# A nanobody against signal peptidase I

The starting design is a 124-residue nanobody that sits against signal peptidase I from Chloroflexota, mainly through its CDR2 and CDR3 loops. All structures and binding effects described here come from computation, not experiment.

Target sequence: MLKNLFNQKINIIEKSMEPSLLNGSSIIMRKIIFFYKPKRFDIVHFKNNKKNLIKRVVGLSNETIQVRKGILIINGKRISENYISRNHIFDFPEIVIGKGELFVMGDSRKISIDSRKFGPVKTKNILSFYRF

Starting design: QVQLQESGGGLVQTGGSLRLSCKASGRTFSRYTMAWSRQAPGKQREFVASIPPNGDLEYYSGSVKGRFTVSRDNAKETVYLQMNDLKPEDSAVYYCAAARGSPFLGNLELYDYWGRGTQVTVSS

Computed backbone of the complex, before any changes:
Amino acid sequence: MLKNLFNQKINIIEKSMEPSLLNGSSIIMRKIIFFYKPKRFDIVHFKNNKKNLIKRVVGLSNETIQVRKGILIINGKRISENYISRNHIFDFPEIVIGKGELFVMGDSRKISIDSRKFGPVKTKNILSFYRF
Amino acid sequence: QVQLQESGGGLVQTGGSLRLSCKASGRTFSRYTMAWSRQAPGKQREFVASIPPNGDLEYYSGSVKGRFTVSRDNAKETVYLQMNDLKPEDSAVYYCAAARGSPFLGNLELYDYWGRGTQVTVSS
């Protein structure tokens, strides 16, 4: 009973987080009750343009983020992305992430429509998260 | 170095239940994501369920959701798989796996440590 108040089951019906989250699978996520304090690599559930999306937090509030020569660079430092099997991501120029914003990407980098397309998302719009 | 040993497999009728255990030994169990996979003869190994170190944010494959429950007891360094409403297609060798670092939910290639497996056979 108390666990259901703080957690939510989400059915995955898309492929943007493969191979990490498979289409047809389900995941138990922690609900945001008061404040969400983001941690890099959290998997987050949020609404964007009336659609429910699940993506990975890659960039945090007040950071710079870019991909250059297939390598993720945050605040000028190379960051390893061991949650994907290959370093097959499209380059994008440096983006400054605003206060209270998160840069989110799907693990299926070729398929996912994410912050590379629609920009950073507001931290206050995160509904639930999965953290290791 | 982490060593994993599964137990609890056996023969059960369709609709029955089994509980698998996986005892870990070695490095700090409480920092590992634990997972179950299975492999039937002639098929690829498939992901079944995983549970992160904090124990309450489970992830399940579509073929087992609603029927299987993964849990862990960090004090006993043990992960469990409760299997209910078993079907003949659940027959397989079940393997326990462990990964450290972020984040290897359903991607079996990124799990570092594997057990020897335990056989589950579901009769019609």
């Amino acid at each position: 009973m108390l666990k259901n108040l703080f957690n939510q089951k989400i059915n995955i019906i898309e492929k943007s987080m493969e191979p990490s989250l498979l289409n047809g699978s389900s995941i138990i996520m922690r609900k945001i009750i008061f404040f969400y304090k983001p941690k890099r690599f959290d998997i987050v559930h949020f609404k964007n343009n009336k659609k429910n999306l699940i993506k990975r937090v890659v960039g945090l509030s007040n950071e710079t983020i870019q991909v250059r020569k297939g390598i993720l660079i945050i605040n000028g430092k190379r960051i390893s992305e061991n949650y994907i099997s290959r370093n097959h991501i499209f380059d994008f120029p440096e983006i400054v992430i605003g206060k209270g914003e998160l840069f989110v990407m799907g693990d299926s980098r070729k398929i996912s429509i994410d912050s590379r397309k629609f920009g950073p998302v507001k931290t206050k719009n995160i509904l639930s998260f999965y953290r290791f | 170095q982490v060593q994993l040993q599964e137990s609890g497999g056996g023969l059960v009728q369709t609709g029955g239940s089994l509980r698998l255990s996986c005892k870990a030994s070695g490095r700090t169990f409480s920092r590992y994501t634990m997972a179950w996979s299975r492999q039937a003869p002639g098929k690829q190994r498939e992901f079944v369920a995983s549970i992160p170190p904090n124990g309450d944010l489970e992830y399940y494959s579509g073929s087992v959701k609603g029927r299987f429950t993964v849990s862990r007891d960090n004090a006993k360094e043990t992960v469990y798989l409760q299997m209910n409403d078993l079907k003949p297609e659940d027959s397989a060798v079940y393997y326990c796996a462990a990964a450290r670092g972020s984040p290897f939910l359903g991607n079996l290639e990124l799990y570092d440590y594997w057990g020897r497996g335990t056989q589950v056979t579901v009769s019609s």

Numbering runs sequentially along each chain rather than by an antibody scheme. CDR2 and the adjoining framework pair with a target strand through backbone hydrogen bonds to Ser26 and Ile28. CDR3 lies across the target's Pro19 to Leu21, Asn82, Tyr83 and Phe132, and both loops touch target Tyr130. Each trial modifies the running best, initially the starting design.

## CDR2 and the target's strands

Trial 1. In the binder's CDR2, Asn54 grazes target Arg131 and Gly55 has no lasting contact. Leu57 rests against target Ile28, Met29 and Tyr130, with a backbone hydrogen bond to the last. Does N54V + G55L + L57Y disrupt the predicted association?

Result: Yes, severely, and the variant is dropped. It has no reliable placement on the target. Three larger hydrophobic or aromatic side chains may crowd the loop, but their effects cannot be separated here.

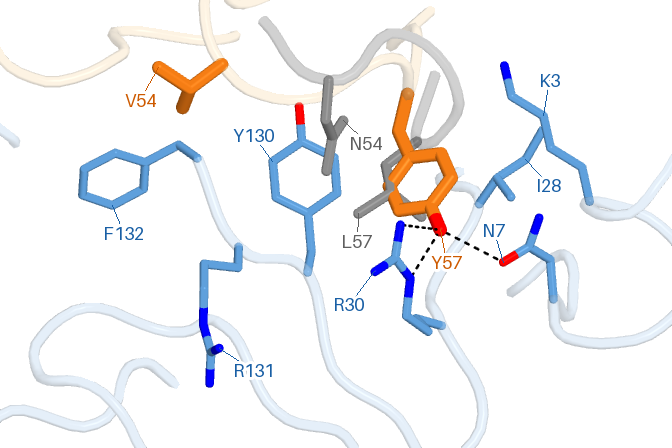
L57Y and N54V near target Ile28, Arg30, Tyr130 and Arg131, with old side chains gray, new ones orange and target residues blue. In every panel, a dashed line is a polar contact in that particular model; only those that persist from model to model count as bonds in the text.

Trial 2. Binder Leu57 lies between target Ile28, Met29 and Tyr130. Does L57Y alone raise, lower or preserve predicted binding?

Result: It lowers it sharply and is discarded. The binding mode becomes uncertain, so this replacement could by itself account for trial 1. A rigid phenol ring probably fits poorly where leucine sits.

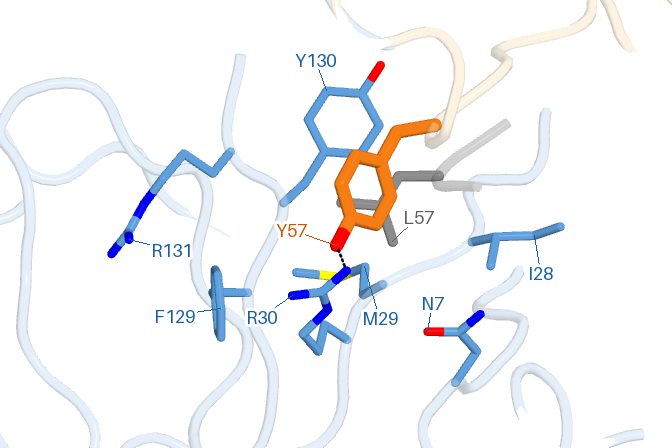
L57Y beside target Ile28, Met29, Arg30 and Tyr130.

Trial 3. Binder Pro52 touches target Tyr130, and binder Gly106 forms a backbone hydrogen bond with target Ser20. Binder Tyr59 covers target Leu21, Ser25, Ser26 and Ile27, hydrogen bonding to Ser25 and the Leu22 backbone. Does P52L + Y59E + G106Y strengthen the modelled hold?

Result: No, predicted binding gets much weaker, and none is kept. No dependable complex emerges. A charge near hydrophobic residues or bulk at a close backbone contact could each be responsible.

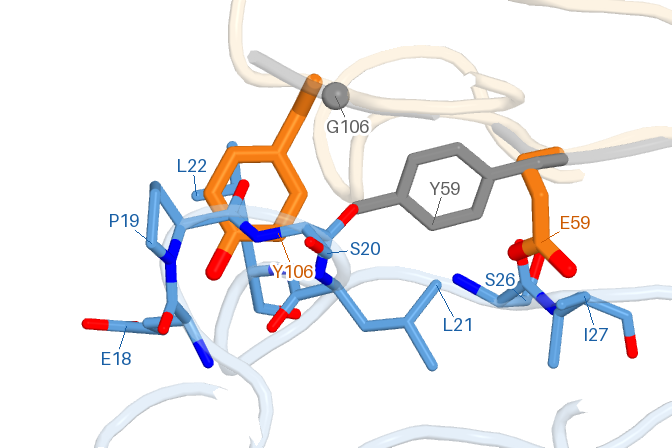
Y59E and G106Y laid onto the earlier design's pose, near target Ser20, Leu21, Leu22 and Ile27.

Trial 4. Binder Tyr59 spans the partly hydrophobic patch around target Leu21 and Ile27. Does predicted binding get worse or better with Y59K?

Result: Much worse, most likely, so tyrosine stays. The variant finds no convincing position. A long, charged side chain may be costly to bury on this patch.

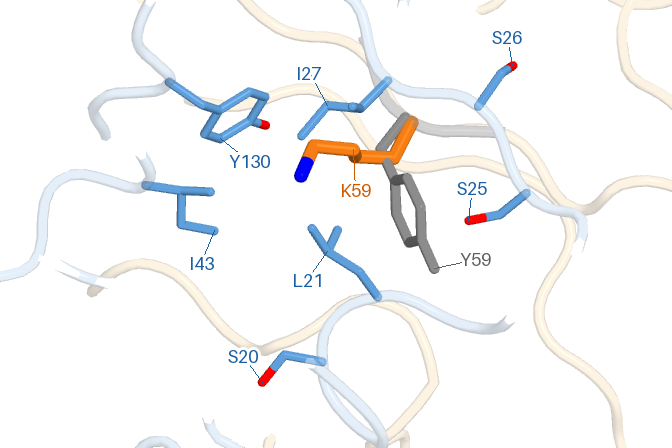
Y59K laid onto the earlier design's pose, near target Leu21, Ser25, Ser26 and Ile27.

## CDR3 beside target Asn82 and Tyr83

Trial 5. Binder Leu110 leans against target Tyr83. Assume L110K is introduced: is binding predicted to drop?

Result: No, it is predicted to rise, and this becomes the running best. Lys110 trades that contact for a hydrogen bond to the backbone of target Asn82, plausibly because its flexible chain can bring an amine to the carbonyl. The gain comes despite binder Lys65, Pro103 and Leu105 losing touch with target Asn11, Arg56 and Phe132, respectively.

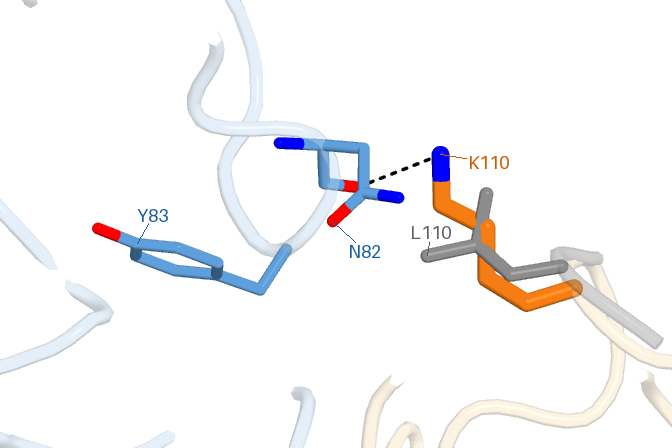
L110K beside target Asn82 and Tyr83.

## Along target Ile28 and Leu21

Trial 6. Binder Glu58 forms a salt bridge with target Lys3, touches target Ile28 and pairs with its backbone. What happens to predicted binding with E58F?

Result: It decreases, so glutamate stays. Phe58 keeps the Ile28 contacts but loses the salt bridge. The ring seems to add bulk without finding a new partner.

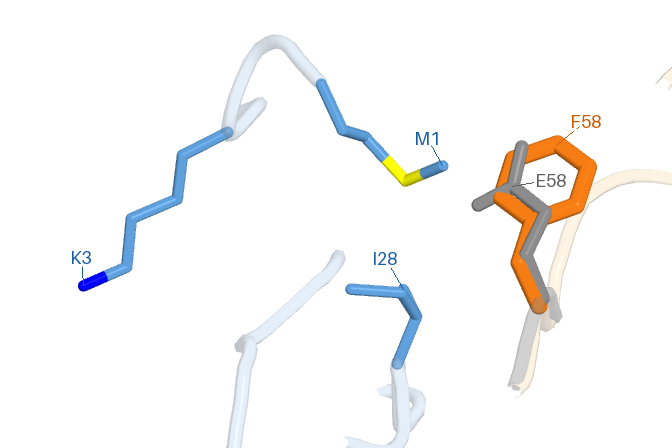
E58F near target Met1, Lys3 and Ile28.

Trial 7. In the running best, binder Leu57 touches target Arg30 as well as Ile28, Met29 and Tyr130. Does L57F disrupt the predicted association?

Result: Yes, badly, and it is rejected. The complex cannot be modelled with confidence. Phenylalanine lacks tyrosine's hydroxyl, so the ring itself is the likely problem in both.

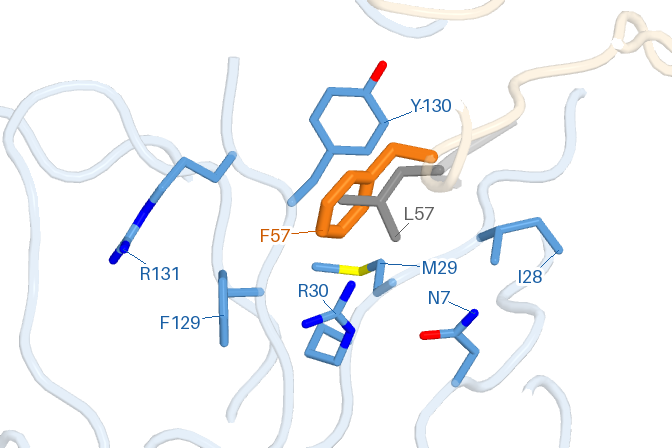
L57F among target Ile28, Met29, Arg30 and Tyr130.

Trial 8. Binder Leu57 and Tyr59 contact the target strand from Ser25 to Arg30, while binder Pro103 meets target Tyr130 and Phe132. Does L57N + Y59F + P103D raise, lower or preserve predicted binding?

Result: It lowers it greatly, and the set is dropped. No settled pose appears. Position 57 turns polar, 59 loses its hydroxyl and 103 gains a charge, and any of these might matter.

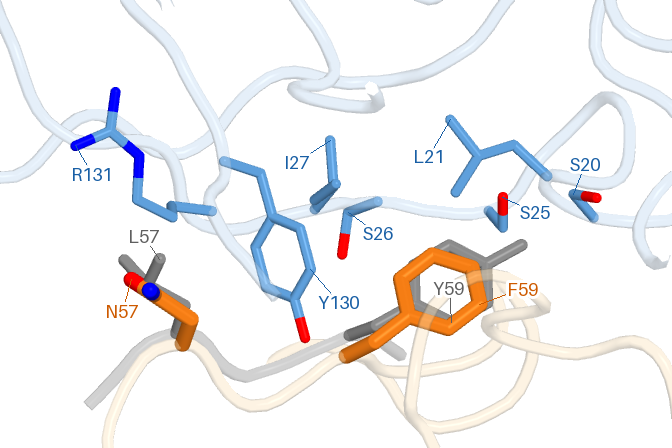
Y59F and L57N near target Leu21, Ser25, Ile27 and Tyr130.

Trial 9. Binder Leu105, in CDR3, nestles against target Ser20, Leu21 and Tyr130. Does L105V strengthen the modelled hold?

Result: No, predicted binding stays roughly where it was, and leucine is retained. Val105 keeps Leu21 and Tyr130 and exchanges Ser20 for target Phe132, with small contact shifts elsewhere. This hydrophobic patch apparently accepts either aliphatic side chain.

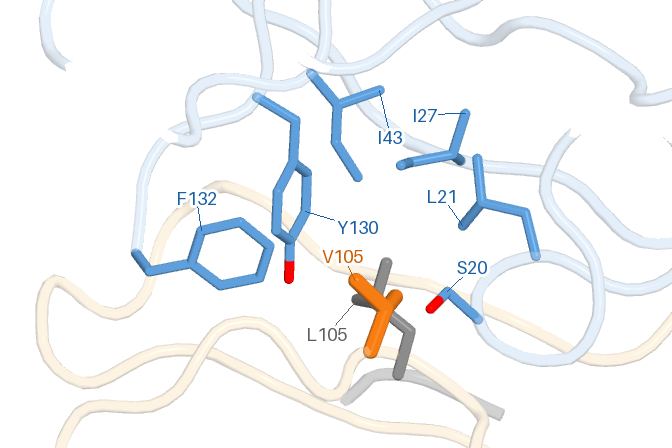
L105V near target Ser20, Leu21, Tyr130 and Phe132.

Trial 10. Binder Tyr59 lies over target Leu21 and Ile27 and hydrogen bonds to target Ser25 and Leu22. Does predicted binding get worse or better with Y59W?

Result: Far worse, most likely, and it is set aside. The binder's placement is no longer trustworthy. Aromatic character is evidently not enough, and the wider indole may not fit.

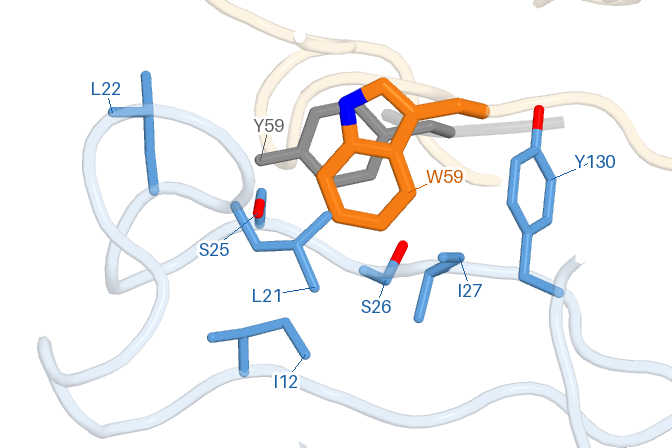
Y59W near target Leu21, Leu22, Ser25 and Ile27.

## Around target Tyr130 to Phe132

Trial 11. Binder Pro52, in CDR2, rests against target Tyr130 and Phe132. If P52N is introduced, is binding predicted to drop?

Result: No, it is predicted to rise, and Asn52 joins Lys110 in the running best. It still touches Tyr130, adds a backbone hydrogen bond with it, and hydrogen bonds to the backbone of target Arg131. Proline has no hydrogen bond donor, so asparagine probably satisfies polar groups that proline cannot. Meanwhile binder Leu57 gives up its own bond to Tyr130 and its contact with target Ile28, while binder Pro103 and Leu105 regain target Tyr83 and Phe132, respectively.

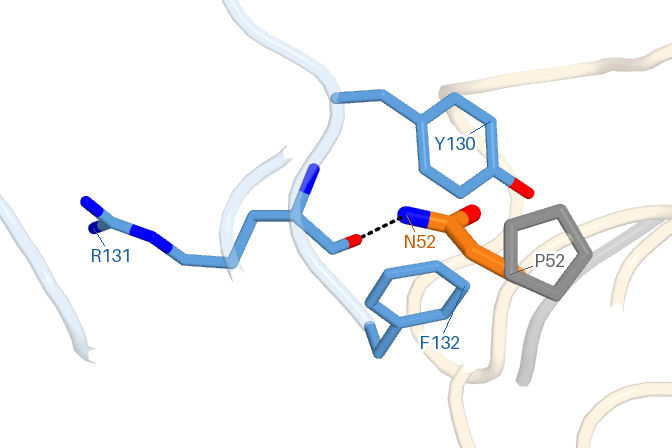
P52N beside target Tyr130, Arg131 and Phe132.

Trial 12. Binder Asn52 bonds to target Tyr130 and Arg131. In CDR3, Gly101 has no stable target contact and Ser102 just brushes target Phe132. What happens to predicted binding with N52W + G101I + S102W?

Result: It decreases steeply, and the running best stands. No credible arrangement is found. Losing the asparagine's bonding, crowding the target's end or stiffening CDR3 could all contribute.

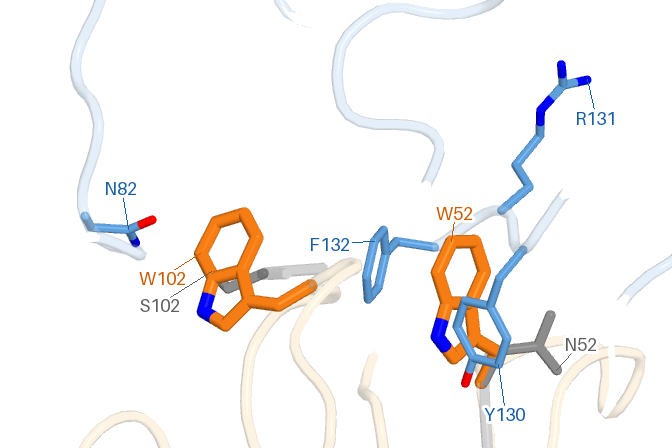
N52W and S102W laid onto the earlier design's pose, near target Tyr130, Arg131 and Phe132.

## The strand pairing and nearby CDR3 contacts

Trial 13. Binder Leu57 now touches target Met29, Arg30, Tyr130 and Arg131. Binder Glu58 engages target Lys3 and Ile28, and binder Ser102 skims target Phe132. Does L57E + E58M + S102G disrupt the predicted association?

Result: Yes, severely, and none is carried forward. The pose is unresolved. Despite the nearby arginines, glutamate may be a poor substitute for leucine's hydrophobic contact, though this trial does not isolate it.

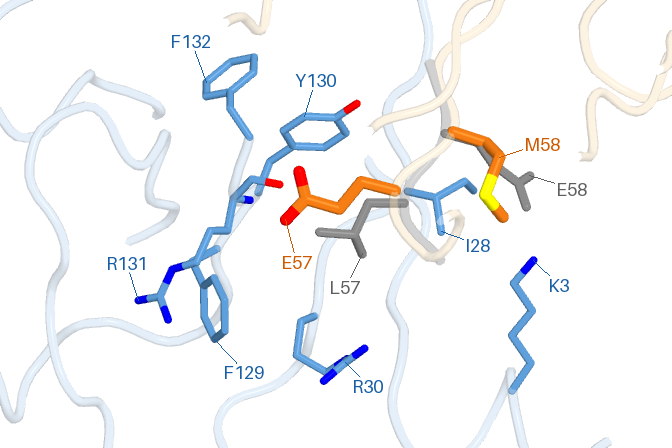
L57E and E58M laid onto the earlier design's pose, near target Lys3, Ile28, Arg30 and Tyr130.

Trial 14. Binder Glu58 still bridges to target Lys3 and pairs with target Ile28. Does E58W raise, lower or preserve predicted binding?

Result: It lowers it and is not kept. Trp58 holds on to Ile28, which binder Tyr60 now also touches, but the salt bridge goes, as does binder Asp56's backbone bond to target Asn7. As with phenylalanine, a large ring seems to offer little here.

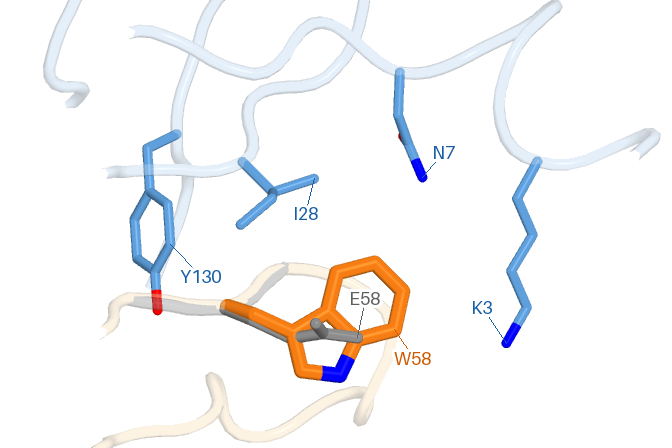
E58W near target Lys3, Asn7 and Ile28.

Trial 15. Binder Glu58 contacts target Lys3 and Ile28, and binder Tyr59 covers the patch around target Leu21 and Ile27. Binder Pro103 touches target Tyr83 and Phe132 and has a backbone hydrogen bond with target Arg56. Does E58A + Y59A + P103N strengthen the modelled hold?

Result: Yes, predicted binding strengthens, and all three enter the running best. Ala58 keeps the Ile28 contacts without the salt bridge, while Ala59 loses the tyrosine's hydrogen bonds and only grazes the patch. Asn103 retains Arg56 and Tyr83 and trades Phe132 for target Phe41.

The contacts do not readily explain the gain, and no single replacement can take the credit. In this combination, neither the salt bridge nor the tyrosine is essential, so the earlier losses at 58 and 59 may owe more to what was put in than to what was removed.

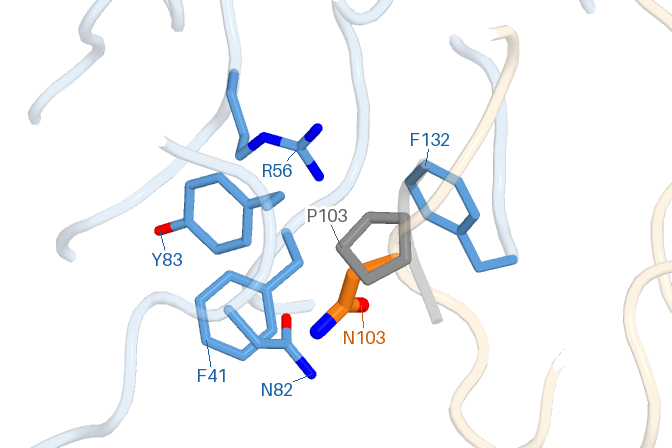
P103N near target Phe41, Arg56, Tyr83 and Phe132.

Trial 16. Binder Leu57 lies against target Met29, Arg30, Tyr130 and Arg131. Does predicted binding get worse or better with L57G?

Result: Worse, most likely, so leucine stays. Gly57 makes only faint contact with target Ile28 and Tyr130, and binder Asp56 loses its bond to target Asn7. Glycine probably leaves empty a space that rings overfill.

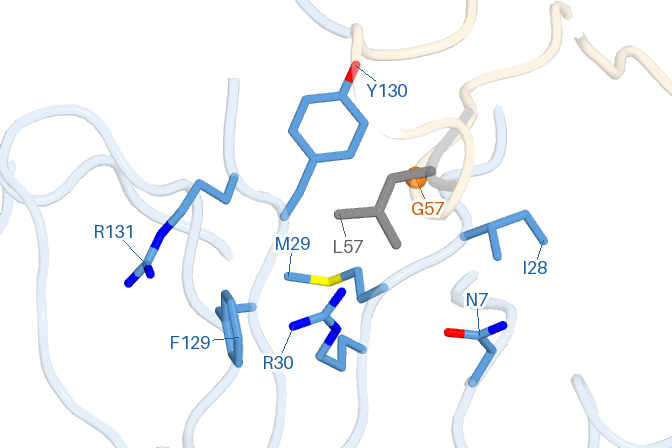
L57G near target Ile28, Met29, Arg30 and Tyr130.

## What this target wants from a binder

The overall best design comes from trial 15 and carries P52N + E58A + Y59A + P103N + L110K. Its predicted binding is far better than the start's, and its interface is modelled with confidence.

Final design: QVQLQESGGGLVQTGGSLRLSCKASGRTFSRYTMAWSRQAPGKQREFVASINPNGDLAAYSGSVKGRFTVSRDNAKETVYLQMNDLKPEDSAVYYCAAARGSNFLGNLEKYDYWGRGTQVTVSS

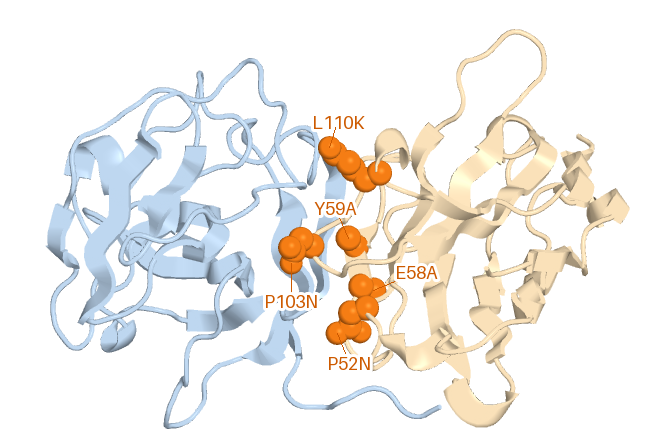
The whole final complex, with the target pale blue, the binder pale orange and side chains that differ from the start as orange spheres.

The predictions favor an interface built on backbone pairing: binder 58 with target Ile28, 60 with target Ser26, and Gly106 with target Ser20. Binder Asp56 adds a salt bridge to target Arg30. Two aliphatic side chains flank target Tyr130, with leucine preferred at binder 57 and leucine or valine serving at 105.

They also favor polar side chains that reach the target's backbone, namely binder Asn52 toward Arg131 and Lys110 toward Asn82. Alanines at binder 58 and 59 and asparagine at 103 are supported only as a set.

The replacements predicted to weaken binding on their own, and so best avoided, are aromatic rings at binder 57 or 58, glycine at 57, and lysine or tryptophan at 59. Overall, the models prefer modest side chains along the paired strand, and none of the trials that add an aromatic ring improves predicted binding.